The target is a DUF4258 domain-containing protein from the Microgenomates group.

Target sequence: MVLKIIFTKHAKEVKFPLLAKHGFRLTEANVVVAINSPDHEDKDTEPPNVIASKSFDRRHVLRVVYKKEGDIIKVITFYPAEKGRYY

Starting antibody Fv, with heavy (HC) and light (LC) chains each numbered sequentially: VH: EVQLLESGGGLVQPGGSLRLSCAASGFPFETSDMSWVRQAPGKGLEWVSSIESVAQLIYYADSVKGRFTISRDNSKNTLYLQMNSLRAEDTAVYYCARTPEFPRRPEEATVVWGQGTTVTVSS VL: QAVLTQPASLSASPGASASLTCTLRSGINVGRKTIYWYQQKPGSPPQYLLRYLSDSDKQQGSGVPSRFSGSKDASANAGILLISGLQSEDEADYYCMIVHNNLDVFGGGTKLTVL

A model of the two together, with the target as the first chain:
Amino acid sequence: MVLKIIFTKHAKEVKFPLLAKHGFRLTEANVVVAINSPDHEDKDTEPPNVIASKSFDRRHVLRVVYKKEGDIIKVITFYPAEKGRYY
Amino acid sequence: EVQLLESGGGLVQPGGSLRLSCAASGFPFETSDMSWVRQAPGKGLEWVSSIESVAQLIYYADSVKGRFTISRDNSKNTLYLQMNSLRAEDTAVYYCARTPEFPRRPEEATVVWGQGTTVTVSS
Amino acid sequence: QAVLTQPASLSASPGASASLTCTLRSGINVGRKTIYWYQQKPGSPPQYLLRYLSDSDKQQGSGVPSRFSGSKDASANAGILLISGLQSEDEADYYCMIVHNNLDVFGGGTKLTVL
């Protein structure tokens, strides 16, 4: 079953450009990979939200907060974090 | 230069309310996660609450859940803590802190603390 | 069981070294956690010293002397703050911190006395 991943207008128009301004060239594809092939998932801290983490460079992981609503995945937010801080 | 300045502390009776503010400058506030940490007289540091850079993730210590509300206004570079139903055990110096989540450069990695604002809850 | 345990006090002589430990609760692997260290002098806010994940992934706070360094003791499941060449101004309270279950958790603090 292939789930549709939906990015909000905020993510596309605010979050990606903001991170790029601060030196993080993250794309929708990076977020999709983190959701589909995470290095770590946290389903317990804020259900029904899932926090997926995926390494994307030497010092950072991409953390993606999403929830599954039926057959779609809604991306709530995402941010880079230093390795070792959360996971 | 990175600066954090807390205000809004004072003396209040149990059951009362206070609103703390933290004015930030010298760093990109909109990409910074922010926290409140308190220290009761003669005691250690106790984390109170944290808020993600665009206010999509908010965390509270169990001791304050349902009574305190953290918020931020990125247009004013200001962090807030609304404290309701105050108790004697909430008496402390309250610090705001910037805890860098994703620094690109060493100077951006610095954790910064404010000077603190004192809250005293006493009848 | 506390998430982080620090000894309440430690004494050392000027010019010597102090090794401050921060022991993680069983079930939390020190090898996977960045340990943050803060210094606090009486009447002052805490100040960030450094953070340590590994020798290749660490960061010294701005203006913090190189005689402050971080390490880990995997067998004790502990982070370590090493202060070499102790000076009288190093007398302070020292706190460690980690993020555990998305929450910031502080140790109880160690009061370092320089005699």
């Amino acid at each position: 079953m292939v789930l549709k991943i939906i990015f909000t207008k905020h993510a596309k128009e605010v979050k990606f450009p903001l991170l790029a301004k601060h030196g993080f060239r993250l794309t929708e594809a990076n977020v999709v990979v983190a959701i589909n092939s995470p290095d770590h998932e946290d389903k317990d801290t804020e259900p029904p939200n899932v926090i997926a983490s995926k390494s994307f460079d030497r010092r950072h992981v991409l953390r993606v907060v999403y929830k599954k609503e039926g057959d779609i995945i809604k991306v709530i937010t995402f941010y880079p974090a230093e390795k070792g801080r959360y996971y | 230069e990175v600066q954090l300045l807390e205000s809004g502390g004072g003396l209040v009776q149990p059951g009362g309310s206070l609103r703390l503010s933290c004015a930030a400058s010298g760093f990109p506030f909109e990409t910074s996660d922010m926290s409140w940490v308190r220290q009761a007289p003669g005691k250690g540091l106790e984390w109170v609450s944290s808020i993600e850079s665009v206010a999509q993730l908010i965390y509270y210590a169990d001791s304050v859940k349902g009574r305190f509300t953290i918020s931020r206004d990125n247009s004013k570079n200001t962090l807030y803590l609304q404290m309701n139903s105050l108790r004697a055990e909430d008496t402390a110096v309250y610090y705001c802190a910037r805890t860098p989540e994703f620094p690109r450069r060493p100077e951006e990695a610095t954790v910064v603390w404010g000077q603190g604002t004192t809250v005293t809850v006493s009848s | 069981q506390a998430v982080l345990t620090q000894p309440a006090s430690l004494s050392a002589s000027p010019g010597a070294s102090a090794s401050l430990t921060c022991t993680l609760r069983s079930g939390i692997n020190v090898g996977r956690k960045t340990i943050y260290w803060y210094q606090q002098k009486p009447g002052s806010p805490p100040q960030y010293l450094l953070r340590y994940l590994s020798d290749s992934d660490k960061q010294q706070g701005s203006g913090v002397p190189s005689r402050f360094s971080g390490s880990k003791d995997a067998s004790a499941n502990a982070g370590i703050l090493l202060i070499s060449g102790l000076q009288s101004e190093d007398e302070a309270d020292y706190y460690c911190m980690i993020v555990h279950n998305n929450l910031d958790v502080f140790g109880g603090g160690t009061k370092l006395t320089v005699l």

All structures and binding outcomes described here are computed predictions rather than measurements.

The first candidate, HC Arg104Ser in CDR-H3, is predicted to bind less strongly than the starting design. The arginine lies against target His22 and Gly23, and serine may be too short to do the same. The variant yields no reliable model of the complex, however, so its contacts are unknown. Arginine is retained.

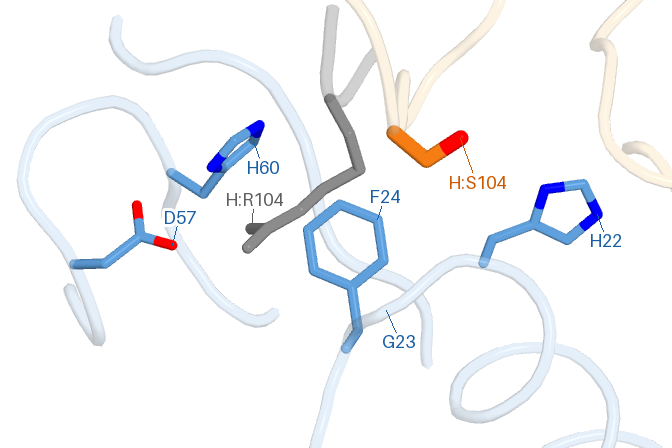
HC Arg104Ser near target His22, Gly23 and Phe24, with the old side chain in gray, the new one in orange and target residues in blue. Here and below, any dashes link polar atoms that lie close in one sampled model; some don't hold up in repeat predictions, and the text doesn't count them.

LC Thr34Leu, in CDR-L1, is expected to raise affinity greatly. Threonine hydrogen-bonds to the backbone of target Lys83 and rests on Gly84. Leucine gives up the Lys83 bond, keeps a backbone-to-backbone hydrogen bond with Gly84 and spreads across target Glu82, Gly84 and Arg85. Elsewhere, LC Asp57 gains a salt bridge with target Arg58, while LC Asp104 loses one with target Arg85. The larger nonpolar side chain probably helps by covering the hydrocarbon portions of its charged neighbours. This candidate becomes the best design so far.

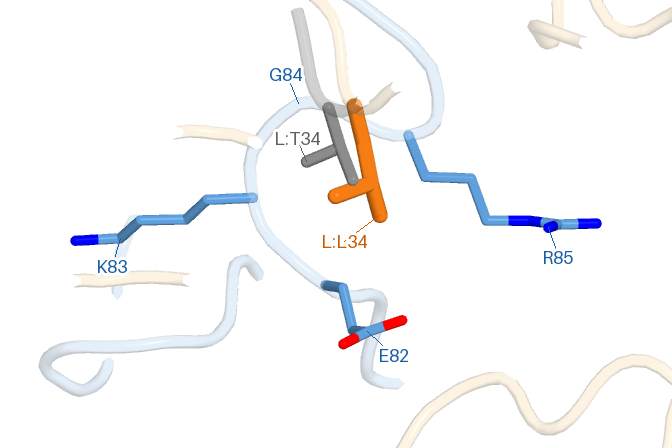
LC Thr34Leu beside target Glu82, Lys83, Gly84 and Arg85.

With LC Leu34Ser, the modelled hold on the target is much looser. No dependable structure emerges, but a small polar side chain is unlikely to reproduce the packing of leucine against target Glu82, Gly84 and Arg85. Leucine stays.

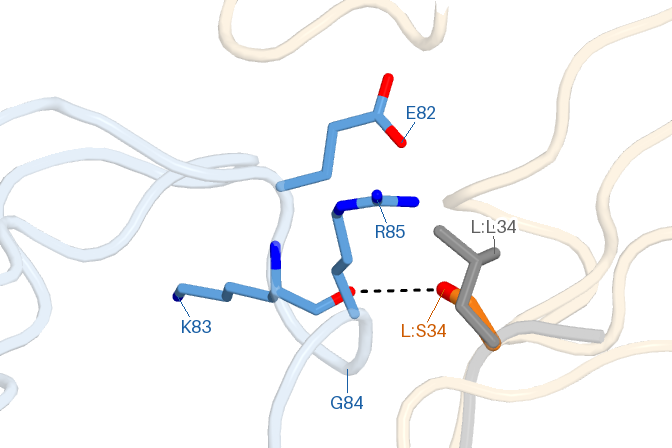
LC Leu34Ser with the target segment from Glu82 to Arg85.

The framework variant LC Arg51Tyr is predicted to bind far less strongly than the best design so far. Arginine both lies against target Glu82 and forms a salt bridge with it. The placement of tyrosine is uncertain, but a neutral ring cannot supply that charge pairing, which plausibly accounts for the loss. The substitution is discarded.

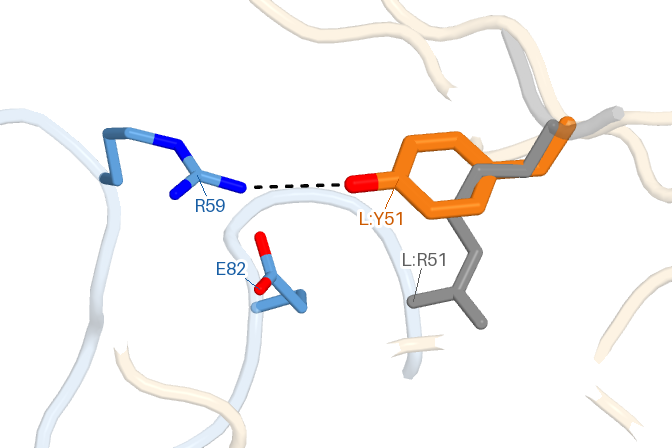
LC Arg51Tyr with target Arg59 and Glu82.

HC Tyr59His, in CDR-H2, is expected to leave affinity essentially intact. Either ring packs against target Glu46 and hydrogen-bonds to it, so histidine appears to serve the same purpose. Elsewhere, HC Glu52 gains a hydrogen bond to target Thr77, while the losses include the polar contacts of HC Glu30 with target Lys21 and His22. With no net advantage, the design keeps tyrosine.

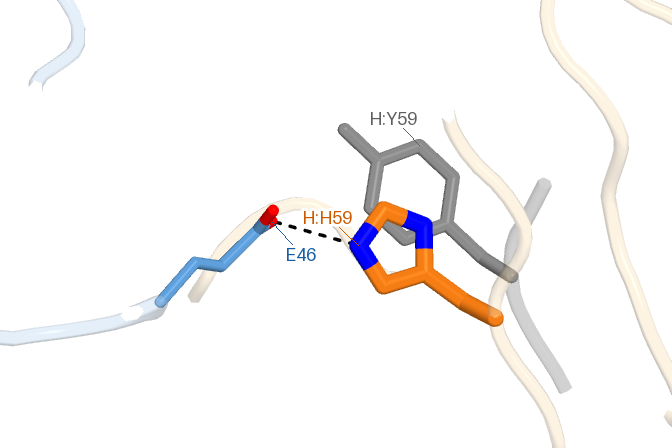
HC Tyr59His beside target Glu46.

The substitution LC Leu34His loosens the predicted hold considerably and is not adopted. The variant cannot be placed on the target with confidence. Histidine has bulk, but its rigid, polar ring presumably fits the surface of target Glu82, Gly84 and Arg85 less well than leucine, suggesting that size alone is insufficient.

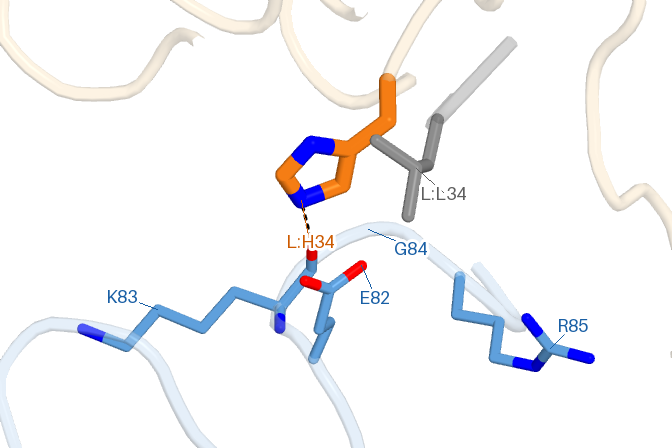
LC Leu34His with target Glu82, Lys83, Gly84 and Arg85.

The candidate carrying HC Phe102Ile, in CDR-H3, is computed to bind less strongly than the best design so far. Phenylalanine occupies a hydrophobic patch formed by target Leu19, Phe24 and Pro80, whereas isoleucine reaches only Phe24 and Pro80. HC Arg104 also loses contact with target Gly23, and LC Lys33 loses its hydrogen bond to the backbone of target Tyr86. The patch seems to suit the longer reach of the aromatic ring, which is retained.

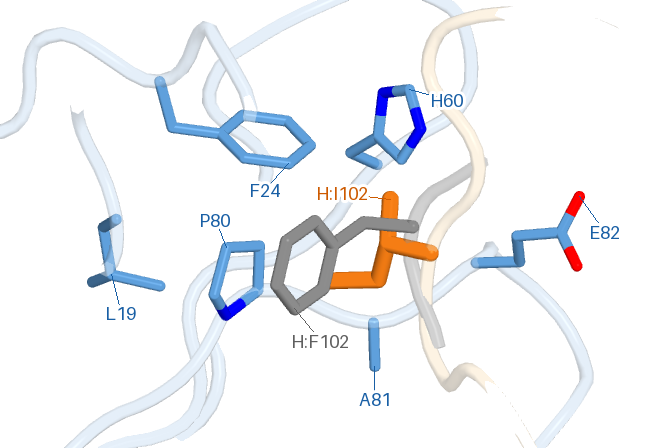
HC Phe102Ile among target residues including Leu19, Phe24 and Pro80.

HC Leu57Asn, in CDR-H2, is expected to lower affinity sharply. Leucine sits against Thr77 and Tyr79 on a target strand. Asparagine is similar in size, but burying its amide without hydrogen-bond partners would be costly. This remains an inference, since the variant has no trustworthy bound structure. Leucine is kept.

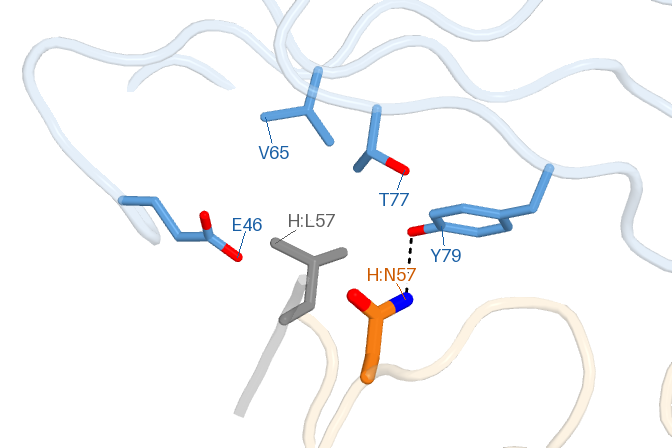
HC Leu57Asn with target Glu46, Val65, Thr77 and Tyr79.

With HC Glu52Ile, also in CDR-H2, the modelled hold is tighter. The salt bridge from glutamate to target Lys15 disappears, and isoleucine only grazes target Tyr86. Around it, HC Val54 gains a backbone hydrogen bond to target Lys15, HC Ala55 meets target Tyr79 and HC Phe102 meets target Ala81, although some packing against target Leu18, His22 and Thr77 is lost. The benefit may come from this resettling, or from no longer having to strip water from a carboxylate. The substitution is carried forward.

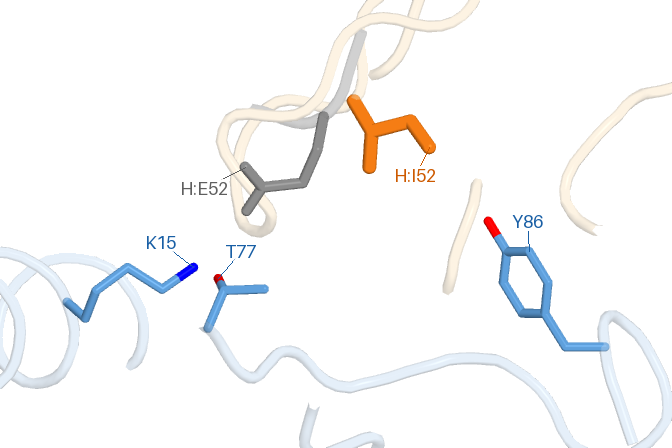
HC Glu52Ile with target Lys15, Thr77 and Tyr86.

The CDR-H3 variant HC Pro106Gly is predicted to bind less strongly than the best design so far. Neither residue touches the target consistently, so contacts do not explain the result. Proline restricts the backbone while glycine frees it, and a more mobile loop could be harder to order on binding. Proline remains.

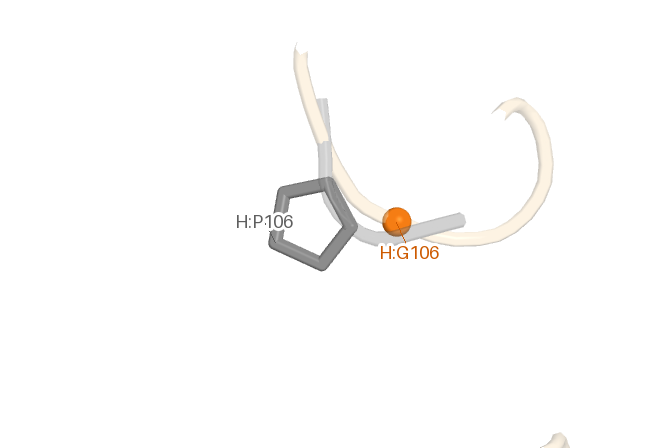
HC Pro106Gly, with the old binder laid onto the new pose and no target residue close enough to be drawn.

HC Thr31Ile, in CDR-H1, is expected to raise affinity. Threonine contacts target His22 through packing and a backbone hydrogen bond. Isoleucine loses that bond but lies against both Leu18 and His22, and HC Val54 gains packing against target Lys15. Leu18 and His22 are about a turn apart on a target helix, and a larger hydrophobic side chain probably covers that face better. Isoleucine joins the design.

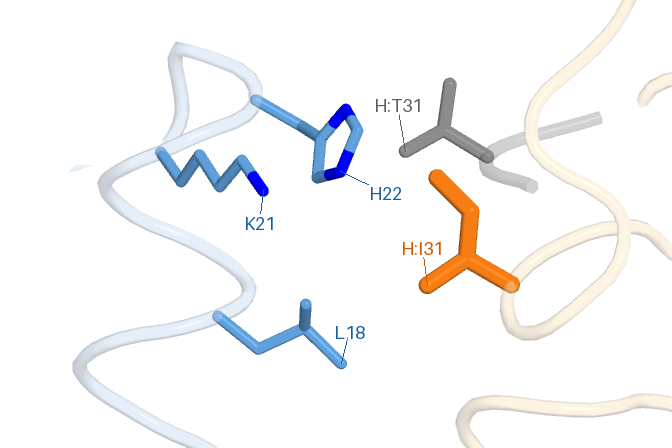
HC Thr31Ile beside target Leu18, Lys21 and His22.

The substitution HC Val54Ala, in CDR-H2, leaves the predicted hold neither tighter nor looser. Alanine preserves the backbone hydrogen bond to target Lys15 but forfeits the packing of valine against target Lys15, Leu19 and Tyr79. That packing may contribute little, or its loss may be offset by new contacts, including a salt bridge between LC Asp57 and target Arg59. Valine is retained.

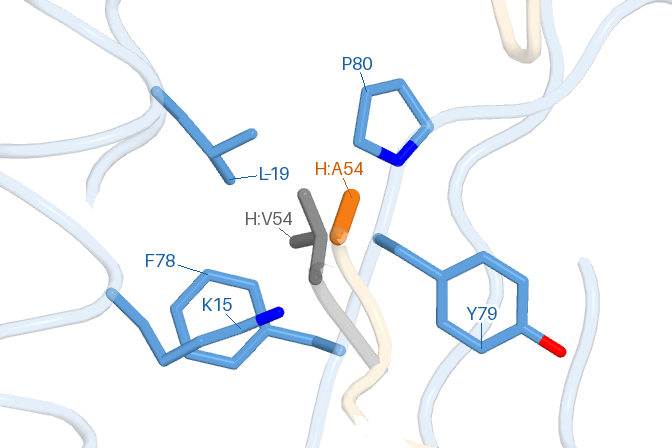
HC Val54Ala near target Lys15, Leu19 and Tyr79.

The candidate with LC Asn101Gln, in CDR-L3, is computed to bind about as strongly as the best design so far. Both amide side chains rest against target Thr45, and the additional methylene group brings no new contact. Asparagine stays.

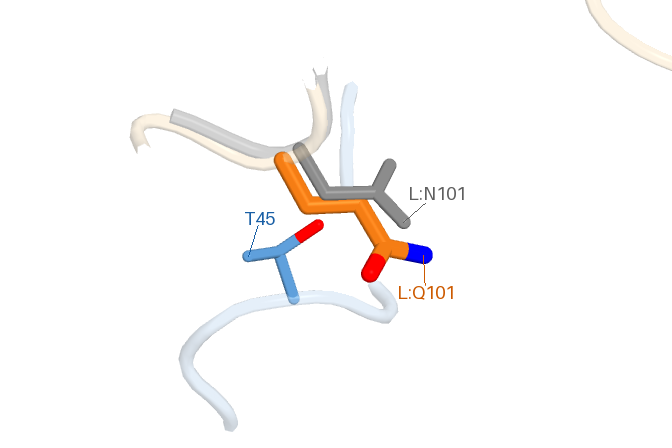
LC Asn101Gln beside target Thr45.

HC Val54Ile is expected to leave affinity about where it is. Isoleucine keeps the contacts of valine and extends to target Leu18, while HC Glu101 loses packing against target Tyr79 and Ala81. Since alanine, valine and isoleucine fare alike, their shared backbone hydrogen bond to target Lys15 may matter more than side-chain size. The design keeps valine.

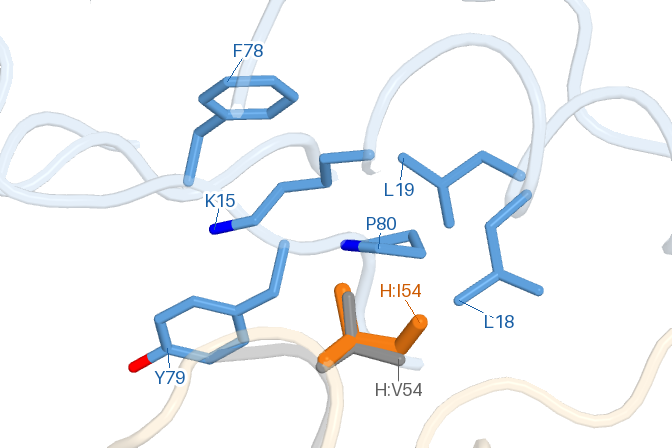
HC Val54Ile near target Lys15, Leu18, Leu19 and Tyr79.

With LC Leu34Met, the modelled hold is essentially unchanged, and leucine is retained. Methionine preserves the backbone hydrogen bond with target Gly84 and the packing against Glu82 and Gly84, though not Arg85, while LC Asn101 gains a hydrogen bond to target Thr45. Set beside threonine, serine and histidine, this result suggests that the site favors a fairly long, flexible, nonpolar side chain.

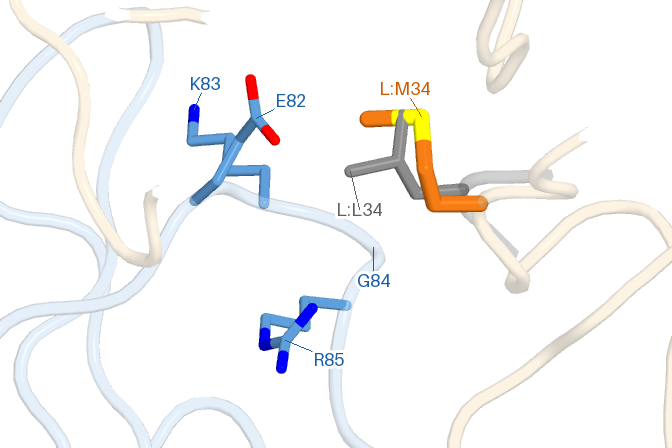
LC Leu34Met with the target segment from Glu82 to Arg85.

The CDR-H1 variant HC Asp33Thr is predicted to bind more strongly than the best design so far and is adopted. Aspartate has no persistent target contact, and threonine only brushes target Arg85 and Tyr86. LC Asn101 gains a hydrogen bond to target Thr45, and HC Glu101 loses packing against target Tyr79 and Ala81, but both shifts also occur in candidates that bring no gain. The contacts thus explain little, although removing an unpaired charge near the interface may help.

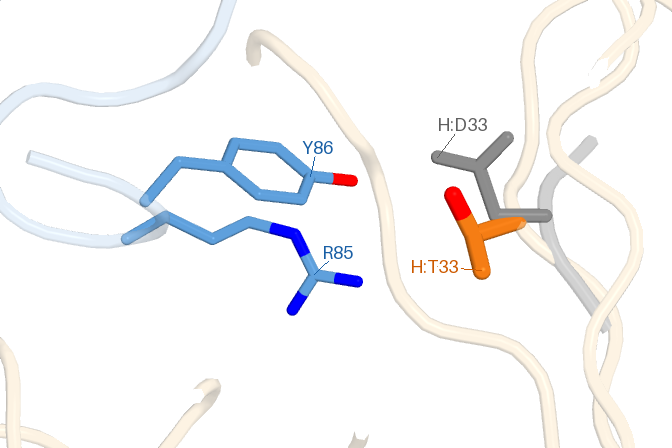
HC Asp33Thr with target Arg85 and Tyr86.

The best design overall combines HC Thr31Ile/Asp33Thr/Glu52Ile with LC Thr34Leu. It is predicted to bind far more strongly than the starting design, and its interface is modelled with confidence.

Final sequence: VH: EVQLLESGGGLVQPGGSLRLSCAASGFPFEISTMSWVRQAPGKGLEWVSSIISVAQLIYYADSVKGRFTISRDNSKNTLYLQMNSLRAEDTAVYYCARTPEFPRRPEEATVVWGQGTTVTVSS VL: QAVLTQPASLSASPGASASLTCTLRSGINVGRKLIYWYQQKPGSPPQYLLRYLSDSDKQQGSGVPSRFSGSKDASANAGILLISGLQSEDEADYYCMIVHNNLDVFGGGTKLTVL

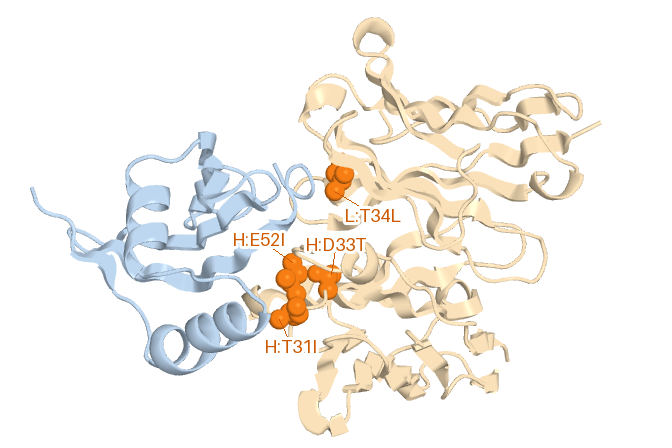
The whole final complex, with the target in pale blue, the binder in pale orange and the side chains that differ from the start as orange spheres.

Taken together, the predictions favor well-fitted nonpolar side chains at several sites on this target. The clearest preference is for leucine or methionine at LC position 34, against target Glu82 and Gly84. They also favor HC Leu57 on the strand bearing target Thr77 and Tyr79, aromatic HC Phe102 against target Phe24 and Pro80, and HC Ile31 on the helix at target Leu18 and His22. Charge is useful selectively. LC Arg51, paired with target Glu82, and HC Arg104, near target His22, are worth preserving, whereas uncharged HC Ile52 and HC Thr33 are preferred to acidic residues near target Tyr86, even at the cost of a salt bridge.

HC positions 54 and 59 and LC position 101 tolerate the conservative substitutions tried. The changes to avoid, according to the predictions, are polar residues at LC position 34 or HC position 57, a smaller side chain in place of HC Phe102, the loss of either arginine, and glycine in place of HC Pro106, which may support the binding loop without touching the target.